The target is a methyltransferase domain-containing protein from Actinomycetes.

Target sequence: MSEPQRDAQEFWDEFYDGDDRIWSGWVNVHLALIAAGLAPGRALDLGCGEGADAIWLAEKGWQVLAVDVSANALDRARAAARQREVLPHIHFERHDLSDSFPAGRFDLVSAQFLHSPARLERDTVLRRAAEAVAAGGLLLIVDHGAAPPWAGEQAHAHHFAAAEEVLAGLRLDHARWERLRVGTAERDAVGPDGQTATLTDNVILLRRTPNGDVQAAS

Starting nanobody, numbered sequentially along the chain: QVQLQESGGGLVQAGGSLRLSCTTSGFLSGRSAISWFRQAPGEEREFVGAIFLAEGIRDYADSVKGRFTISRDNAKNTFYLQMNSLKTEDTAVYYCAKSTARGVVIFRPPPDYWGQGTQVTVSS

Predicted complex (target, then binder):
């Protein structure tokens, strides 16, 4: 018999317990590359953590809905958004995405490294993310393609699904979605102790076609 | 206005290494990408890899991943393609190219400018 799986909010609130920032505080570079050239609209940030991506988007003029399961993470994100004077442009909601999903349609839906040791019904969540994309809008999913070299052995044992495998699991109607990028990309990164490495990410970027809905016969 | 000049091509034995250079002139915005393409005789030009200048993101063709690396030297306005573990099928004319990312076309954007090419020949 396996041990009971820990509650997602409990796990992540313990992870974010304390005064120190956990993450780099910098926007994810794939989001920056994609969104820097876009006219701002409404964005959904799934698993926003301490808020770096949501804050960056708000500073670029987006209206952001940012969600996380951890109340502690959201408290940190609100404080950071207030300090950066963008809090009025970001709405923070607590969701365990396995149990609930925010309402609305968005011009950009971003899921950056949305994985959890706690319960996360990831395929279902990503399908709901696709449903939340407005006509003409974008879906960005970024995952690790491999563990960073400084990660623990448990992280290195994790299966990293290929971008095509993740995309197939979304079961999207190809007539309604344009594939802008499905594959890998590399970036340089600095680890917590100053280590350097080249990391590989899996990137999925899709656009929902403006007219795809009119093809909905059988 | 942008000029690209490749150098560093030549003859190299299989298993060897070669570094190509692309010297740029003119303005390169943060929205720019510098890429390498290659063309074997009788073939279409084939994407090799790219670097996006503001983000530092690098994208490579599957056939060269792990063997080829793109790097940049800002002080010399120069980009490099380091080619290791070369194979005879890497024989081609290699081109440096420049693109400007527009809208949501963010990977492998069509080049705006091309260099004149440099020959790489890998012998067995």
């Amino acid at each position: 018999m396996s041990e009971p799986q820990r509650d997602a909010q409990e796990f992540w609130d313990e992870f974010y317990d304390g005064d120190d920032r956990i993450w780099s505080g910098w926007v994810n570079v794939h989001l920056a590359l994609i969104a820097a050239g876009l006219a701002p609209g409404r964005a959904l940030d799934l698993g926003c953590g301490e808020g770096a991506d949501a804050i960056w988007l708000a500073e670029k003029g987006w209206q952001v809905l940012a969600v996380d399961v951890s109340a502690n993470a959201l408290d940190r994100a609100r404080a950071a958004a207030r300090q950066r004077e963008v809090l009025p442009h970001i709405h923070f909601e607590r969701h365990d995405l396995s149990d609930s999903f925010p309402a609305g349609r968005f011009d950009l839906v971003s899921a950056q490294f949305l994985h959890s040791p706690a319960r996360l019904e990831r395929d279902t969540v990503l399908r709901r993310a696709a449903e939340a994309v407005a006509a003409g809008g974008l879906l960005l999913i970024v995952d690790h393609g491999a563990a960073p070299p400084w990660a623990g052995e448990q992280a290195h044992a994790h299966h990293f699904a290929a971008a095509e495998e993740v995309l197939a699991g979304l079961r999207l109607d190809h007539a309604r979605w344009e594939r802008l990028r499905v594959g890998t990309a590399e970036r340089d990164a600095v680890g917590p102790d100053g280590q350097t490495a080249t990391l590989t990410d899996n990137v999925i970027l899709l656009r929902r076609t403006p007219n795809g809905d009119v093809q909905a016969a059988s | 206005q942008v000029q690209l000049q490749e150098s560093g091509g030549g003859l190299v034995q299989a298993g060897g290494s070669l570094r190509l250079s692309c010297t740029t002139s003119g303005f390169l915005s943060g929205r720019s990408a510098i890429s390498w393409f290659r063309q074997a005789p009788g073939e279409e030009r084939e994407f090799v890899g790219a670097i996006f200048l503001a983000e530092g993101i690098r994208d490579y063709a599957d056939s060269v991943k792990g063997r080829f690396t793109i790097s940049r030297d800002n002080a010399k306005n120069t980009f490099y393609l380091q080619m290791n573990s070369l194979k005879t099928e890497d024989t081609a004319v290699y081109y440096c190219a420049k693109s400007t990312a527009r809208g949501v076309v963010i990977f492998r954007p069509p080049p705006d400018y091309w260099g004149q090419g440099t020959q790489v020949t890998v012998s067995s």

All structures and binding changes here are computed predictions, not laboratory measurements.

## Variant 1: R31F

Binder Arg31, in CDR1, grazes target Leu33, Ala36 and Gly37 at the end of a helix. The R31F mutant is classified as strongly affinity-reducing in the prediction, so the starting design remains the parent sequence.

The variant cannot be placed reliably on the target, leaving its contacts unknown. Arginine's light contacts do not explain so large a loss.

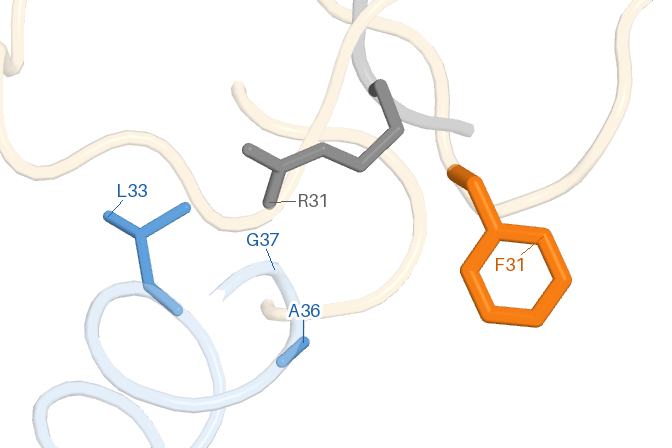
R31F beside target Leu33, Ala36 and Gly37, with the old side chain gray, the new one orange and target residues blue. Each close-up shows one of several predicted models, with close polar atoms joined by dashes; the discussion ignores those that don't recur across predictions.

## Variant 2: R58K and D59T

In CDR2, binder Arg58 makes a backbone-to-backbone hydrogen bond with target Glu186 and a salt bridge with target Asp188. Its neighbor Asp59 pairs with target Arg181. The R58K/D59T variant is predicted to lose much of its affinity, and the parent sequence stays.

No dependable binding mode emerges. Lysine keeps the charge but has less reach, and threonine is neutral, so either salt bridge may suffer.

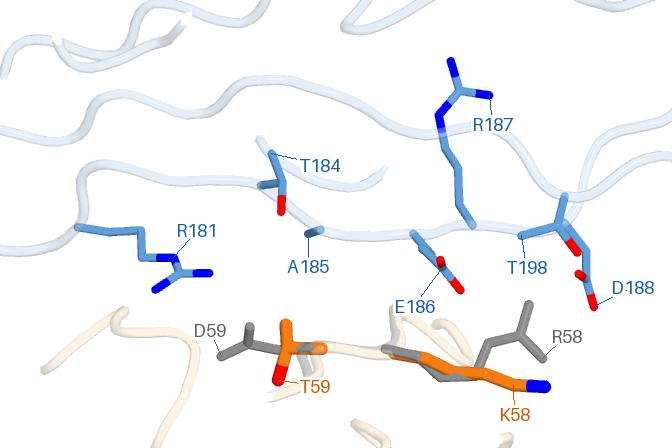
R58K and D59T overlaid on the parent's pose, near target Arg181, Glu186 and Asp188.

## Variant 3: R58Y and V104L

Binder Arg58 pairs with target Asp188, while Val104, in CDR3, rests against target Leu38, Leu138 and Leu180. If R58Y and V104L are engineered into this binder, the target is expected to find it a far looser partner. The pair is dropped.

The variant's placement is uncertain. Losing the salt bridge is a plausible cause, but this comparison cannot separate the mutations.

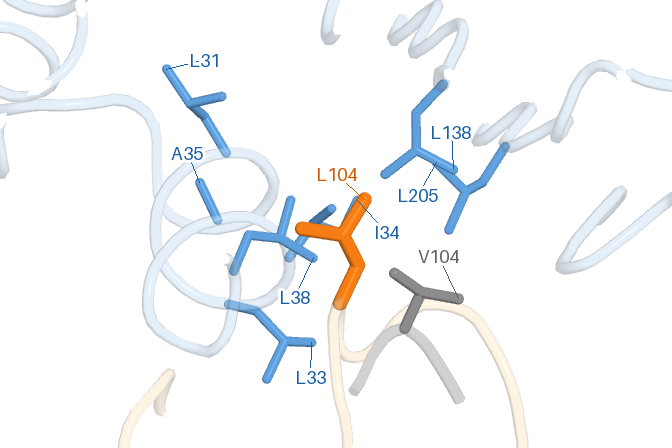
V104L from this variant, overlaid on the parent's pose, near target Leu33, Ile34, Leu38 and Leu138.

## Variant 4: E55G and I57V

In CDR2, binder Glu55 touches target Leu33, and Ile57 lies against the target helix at Val29, His30 and Leu33. After E55G and I57V, the computed affinity is much lower, and neither is kept.

The new contacts cannot be assigned. Both mutations remove side-chain atoms, which probably leaves the helix less well covered, and glycine may also loosen the loop.

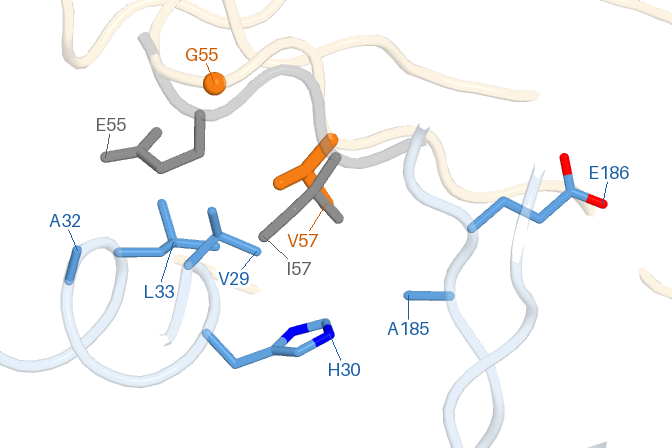
E55G and I57V superimposed on the parent's pose, beside target Val29, His30 and Leu33.

## Variant 5: I106L and F107L

In CDR3, binder Ile106 meets target Leu33 and Ile34, while binder Phe107 meets target Arg181 and Val203. What is modeled here is I106L with F107L, and it appears to impair binding. The parent sequence is retained.

The complex is poorly defined. Both positions remain hydrophobic, which suggests that shape matters at one or both: leucine branches differently from isoleucine and lacks phenylalanine's flat ring.

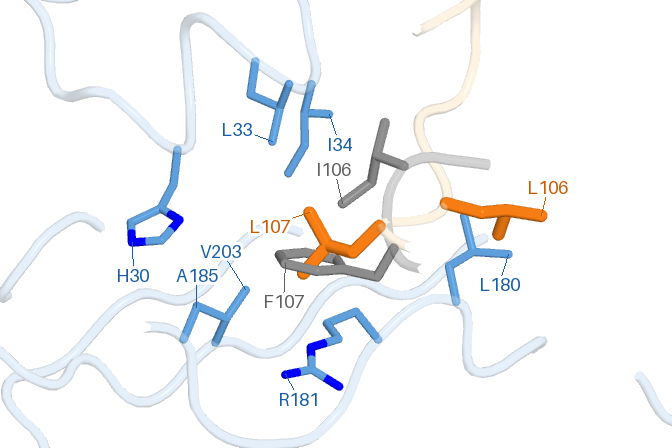
I106L and F107L near target Leu33, Ile34, Arg181 and Val203.

## Variant 6: D59S

Binder Asp59 forms a salt bridge with Arg181 on a target strand. The prediction classifies the D59S mutant as affinity-reducing, and it is set aside.

There is no trustworthy structure to inspect. Serine can hydrogen-bond but cannot offset arginine's charge, so the missing carboxylate is the likely cost.

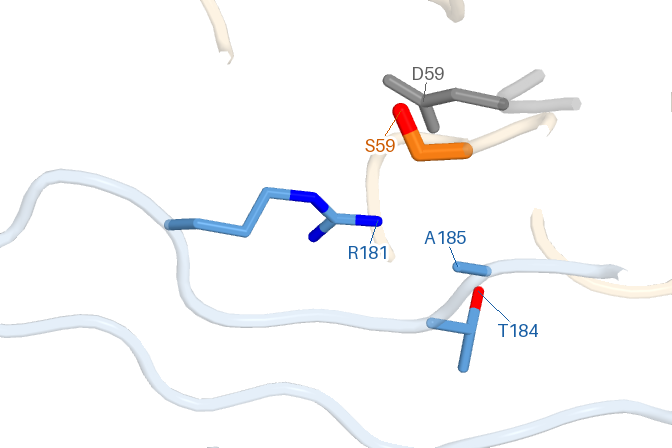
D59S beside target Arg181, Thr184 and Ala185.

## Variant 7: F52Y and R58S

Binder Phe52, in CDR2, leans on target Leu33, while binder Arg58 engages target Glu186 and Asp188. The F52Y/R58S variant is expected to lose a great deal of affinity and is not carried forward.

Its docking is unresolved. Serine is short and uncharged, making it a likely poor substitute opposite target Asp188, although the effect of F52Y is not isolated.

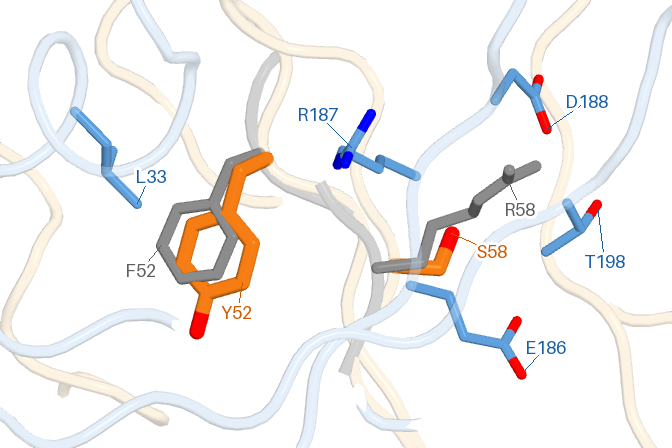
F52Y and R58S overlaid on the parent's pose, near target Leu33, Glu186 and Asp188.

## Variant 8: R58Y

Binder Arg58, the partner of target Glu186 and Asp188, now changes alone. If R58Y is introduced, the target is predicted to find the binder a much looser partner. The parent sequence stands.

Again no pose is reliable, but this mutation by itself suffices for a large predicted loss. Tyrosine could in principle keep the backbone hydrogen bond, so the arginine side chain is probably what matters.

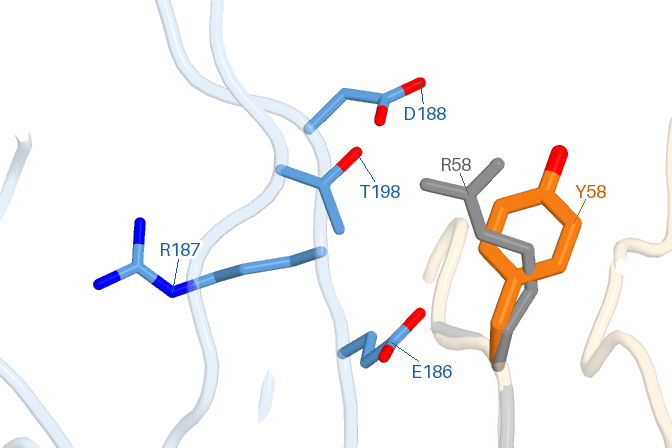
R58Y superimposed on the parent's pose, beside target Glu186, Arg187, Asp188 and Thr198.

## Variant 9: R58S and D59S

Binder Arg58 and Asp59 face opposite charges on target Asp188 and Arg181, respectively. After R58S and D59S, the modeled affinity is far lower, so both original residues stay.

The variant finds no convincing orientation. The loss exceeds that for D59S alone, consistent with Arg58 making a contribution of its own.

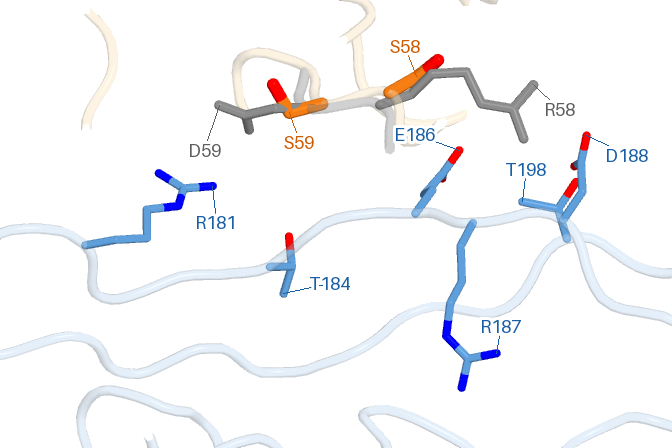
R58S and D59S overlaid on the parent's pose, near target Arg181, Glu186 and Asp188.

## Variant 10: R58K and V104L

Binder Arg58 reaches target Asp188, and binder Val104 touches target Leu38, Leu138 and Leu180. The modeled change is R58K with V104L, and it appears to impair binding severely. The parent sequence is unchanged.

The contacts are uncertain. Both variants containing R58K fare badly, hinting that positive charge is insufficient without arginine's reach and planar guanidinium group, though R58K is not tested alone.

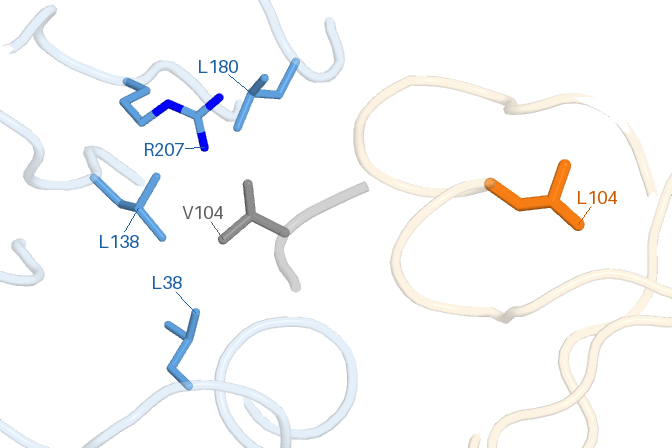
V104L from this variant, superimposed on the parent's pose, near target Leu38, Leu138, Leu180 and Arg207.

## Variant 11: V104L

Binder Val104, against target Leu38, Leu138 and Leu180, now changes alone. The V104L mutant is classified as affinity-enhancing in the prediction and becomes the parent sequence.

Leu104 keeps target Leu138 and exchanges the other contacts for target Arg207. The longer side chain may fit this largely nonpolar patch better. Elsewhere, binder Lys65 now lies near target Arg181, a potentially repulsive pairing. The result suggests that the Arg58 mutations drive the losses in variants 3 and 10.

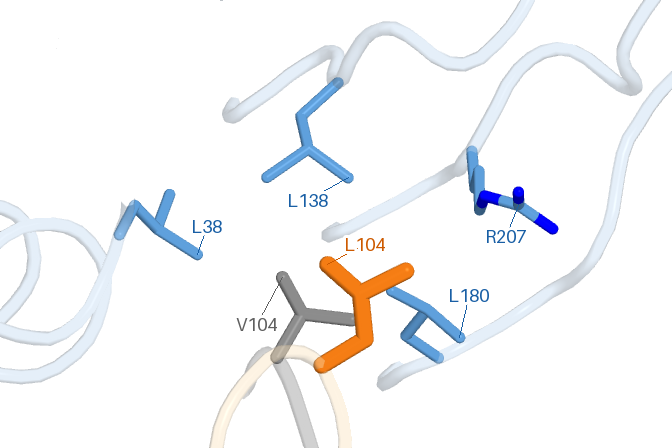
V104L among target Leu38, Leu138, Leu180 and Arg207.

## Variant 12: R31K

In the new parent sequence, binder Arg31 hydrogen-bonds to the backbone of target Leu33 and rests on target Ala36. The R31K variant is predicted to lose affinity sharply and is discarded.

Lysine's contacts cannot be established. Since the charge is preserved, the loss may reflect arginine's length and hydrogen-bonding geometry.

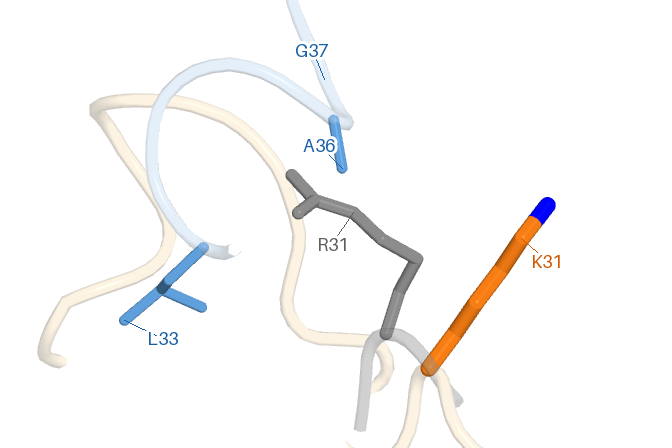
R31K beside target Leu33, Ala36 and Gly37.

## Variant 13: R31Y

Binder Arg31, with its hold on target Ala36 and the Leu33 backbone, is next exchanged for tyrosine. If R31Y is built in, the target is expected to find the binder a far weaker partner. Arg31 stays.

The binding mode is undetermined. Phenylalanine, lysine and tyrosine all fall well short, suggesting that neither bulk nor charge replaces the guanidinium group at this helix end.

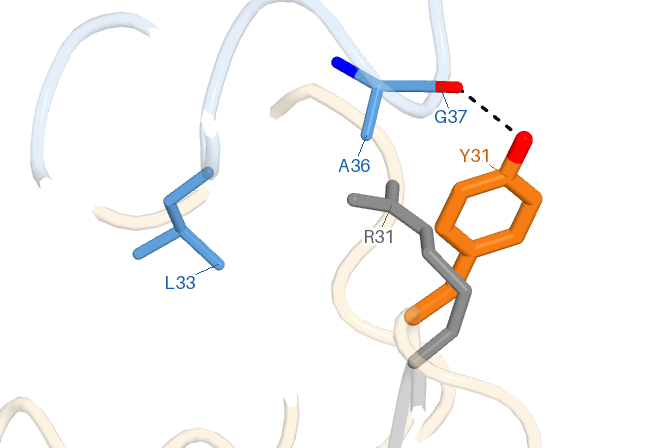
R31Y near target Leu33, Ala36 and Gly37.

## Variant 14: F107Y

In the current parent sequence, binder Phe107 lies against target Leu33, Ile34 and Arg181. After F107Y, the predicted affinity is higher, and the mutation joins V104L in the parent sequence.

Tyr107 keeps those contacts, adds target Val203 and Leu205, and hydrogen-bonds to target His30. Unlike the leucine in variant 5, tyrosine preserves the ring while adding a polar tip, which probably improves the fit between helix and strands.

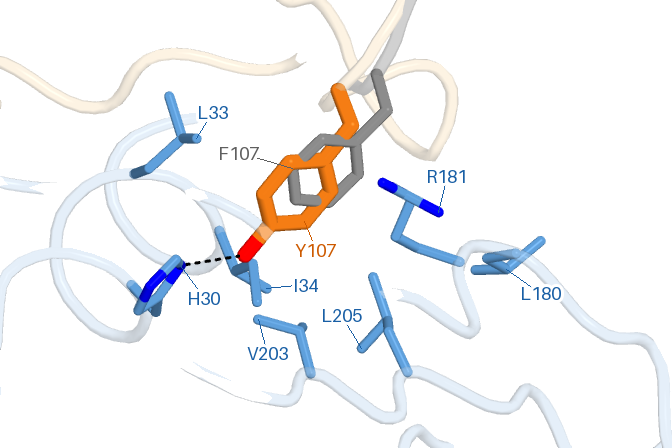
F107Y among target His30, Leu33, Ile34, Arg181, Val203 and Leu205.

## Variant 15: F52Y and A101V

Binder Phe52 touches target Leu33, while Ala101, in CDR3, has no consistent contact with the target. What is modeled is F52Y with A101V, and it appears to enhance binding. Both are carried forward.

Tyr52 still meets target Leu33, and Val101 just brushes it. Binder Lys65 is no longer close to target Arg181, while binder Tyr107 loses its hydrogen bond to target His30 and its contact with Val203. Better coverage of Leu33 or reduced repulsion may help, but the contacts give no clear explanation, and neither mutation can be credited alone.

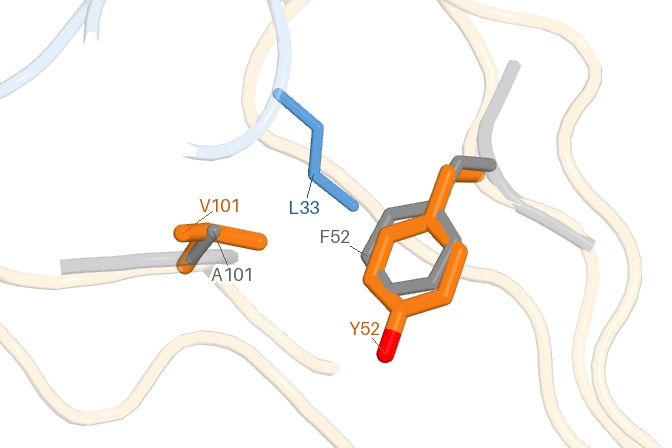
F52Y and A101V beside target Leu33.

## What the target wants from a binder

The best design overall carries F52Y, A101V, V104L and F107Y. It is predicted to bind far better than the start, with a confidently modeled interface.

Final sequence: QVQLQESGGGLVQAGGSLRLSCTTSGFLSGRSAISWFRQAPGEEREFVGAIYLAEGIRDYADSVKGRFTISRDNAKNTFYLQMNSLKTEDTAVYYCAKSTVRGLVIYRPPPDYWGQGTQVTVSS

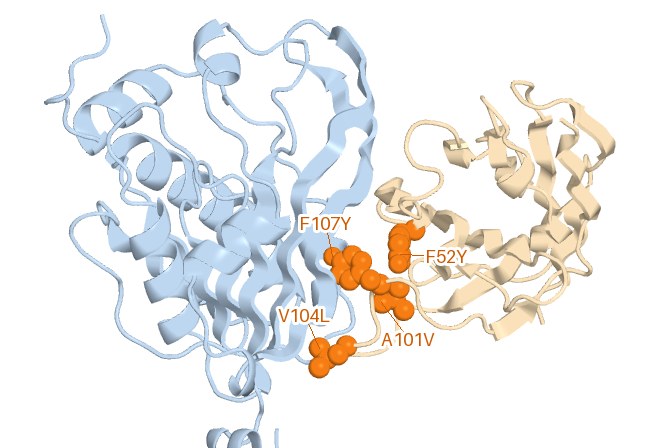
The final complex, with the target pale blue, the binder pale orange and the side chains changed from the start as orange spheres.

Along the target's strands, the predictions favor complementary charges: binder Arg58 opposite target Asp188, with its backbone bonded to target Glu186, and binder Asp59 opposite target Arg181. At the helix end, they favor arginine at binder position 31, bonding to the backbone of target Leu33.

Around that leucine's side chain, they favor branched and aromatic binder residues: Ile57, Ile106 and Tyr107, plus Tyr52 and Val101, which are supported only as a pair. Beside target Leu138, leucine is preferred to valine at binder position 104.

The predictions argue against replacing binder Arg31 or Arg58, even with lysine, and against neutralizing Asp59. They also disfavor shortening Glu55 and Ile57 together, or placing leucine at both 106 and 107. Even mutations that preserve charge or hydrophobicity can cost predicted affinity here, so side-chain shape appears to matter as well.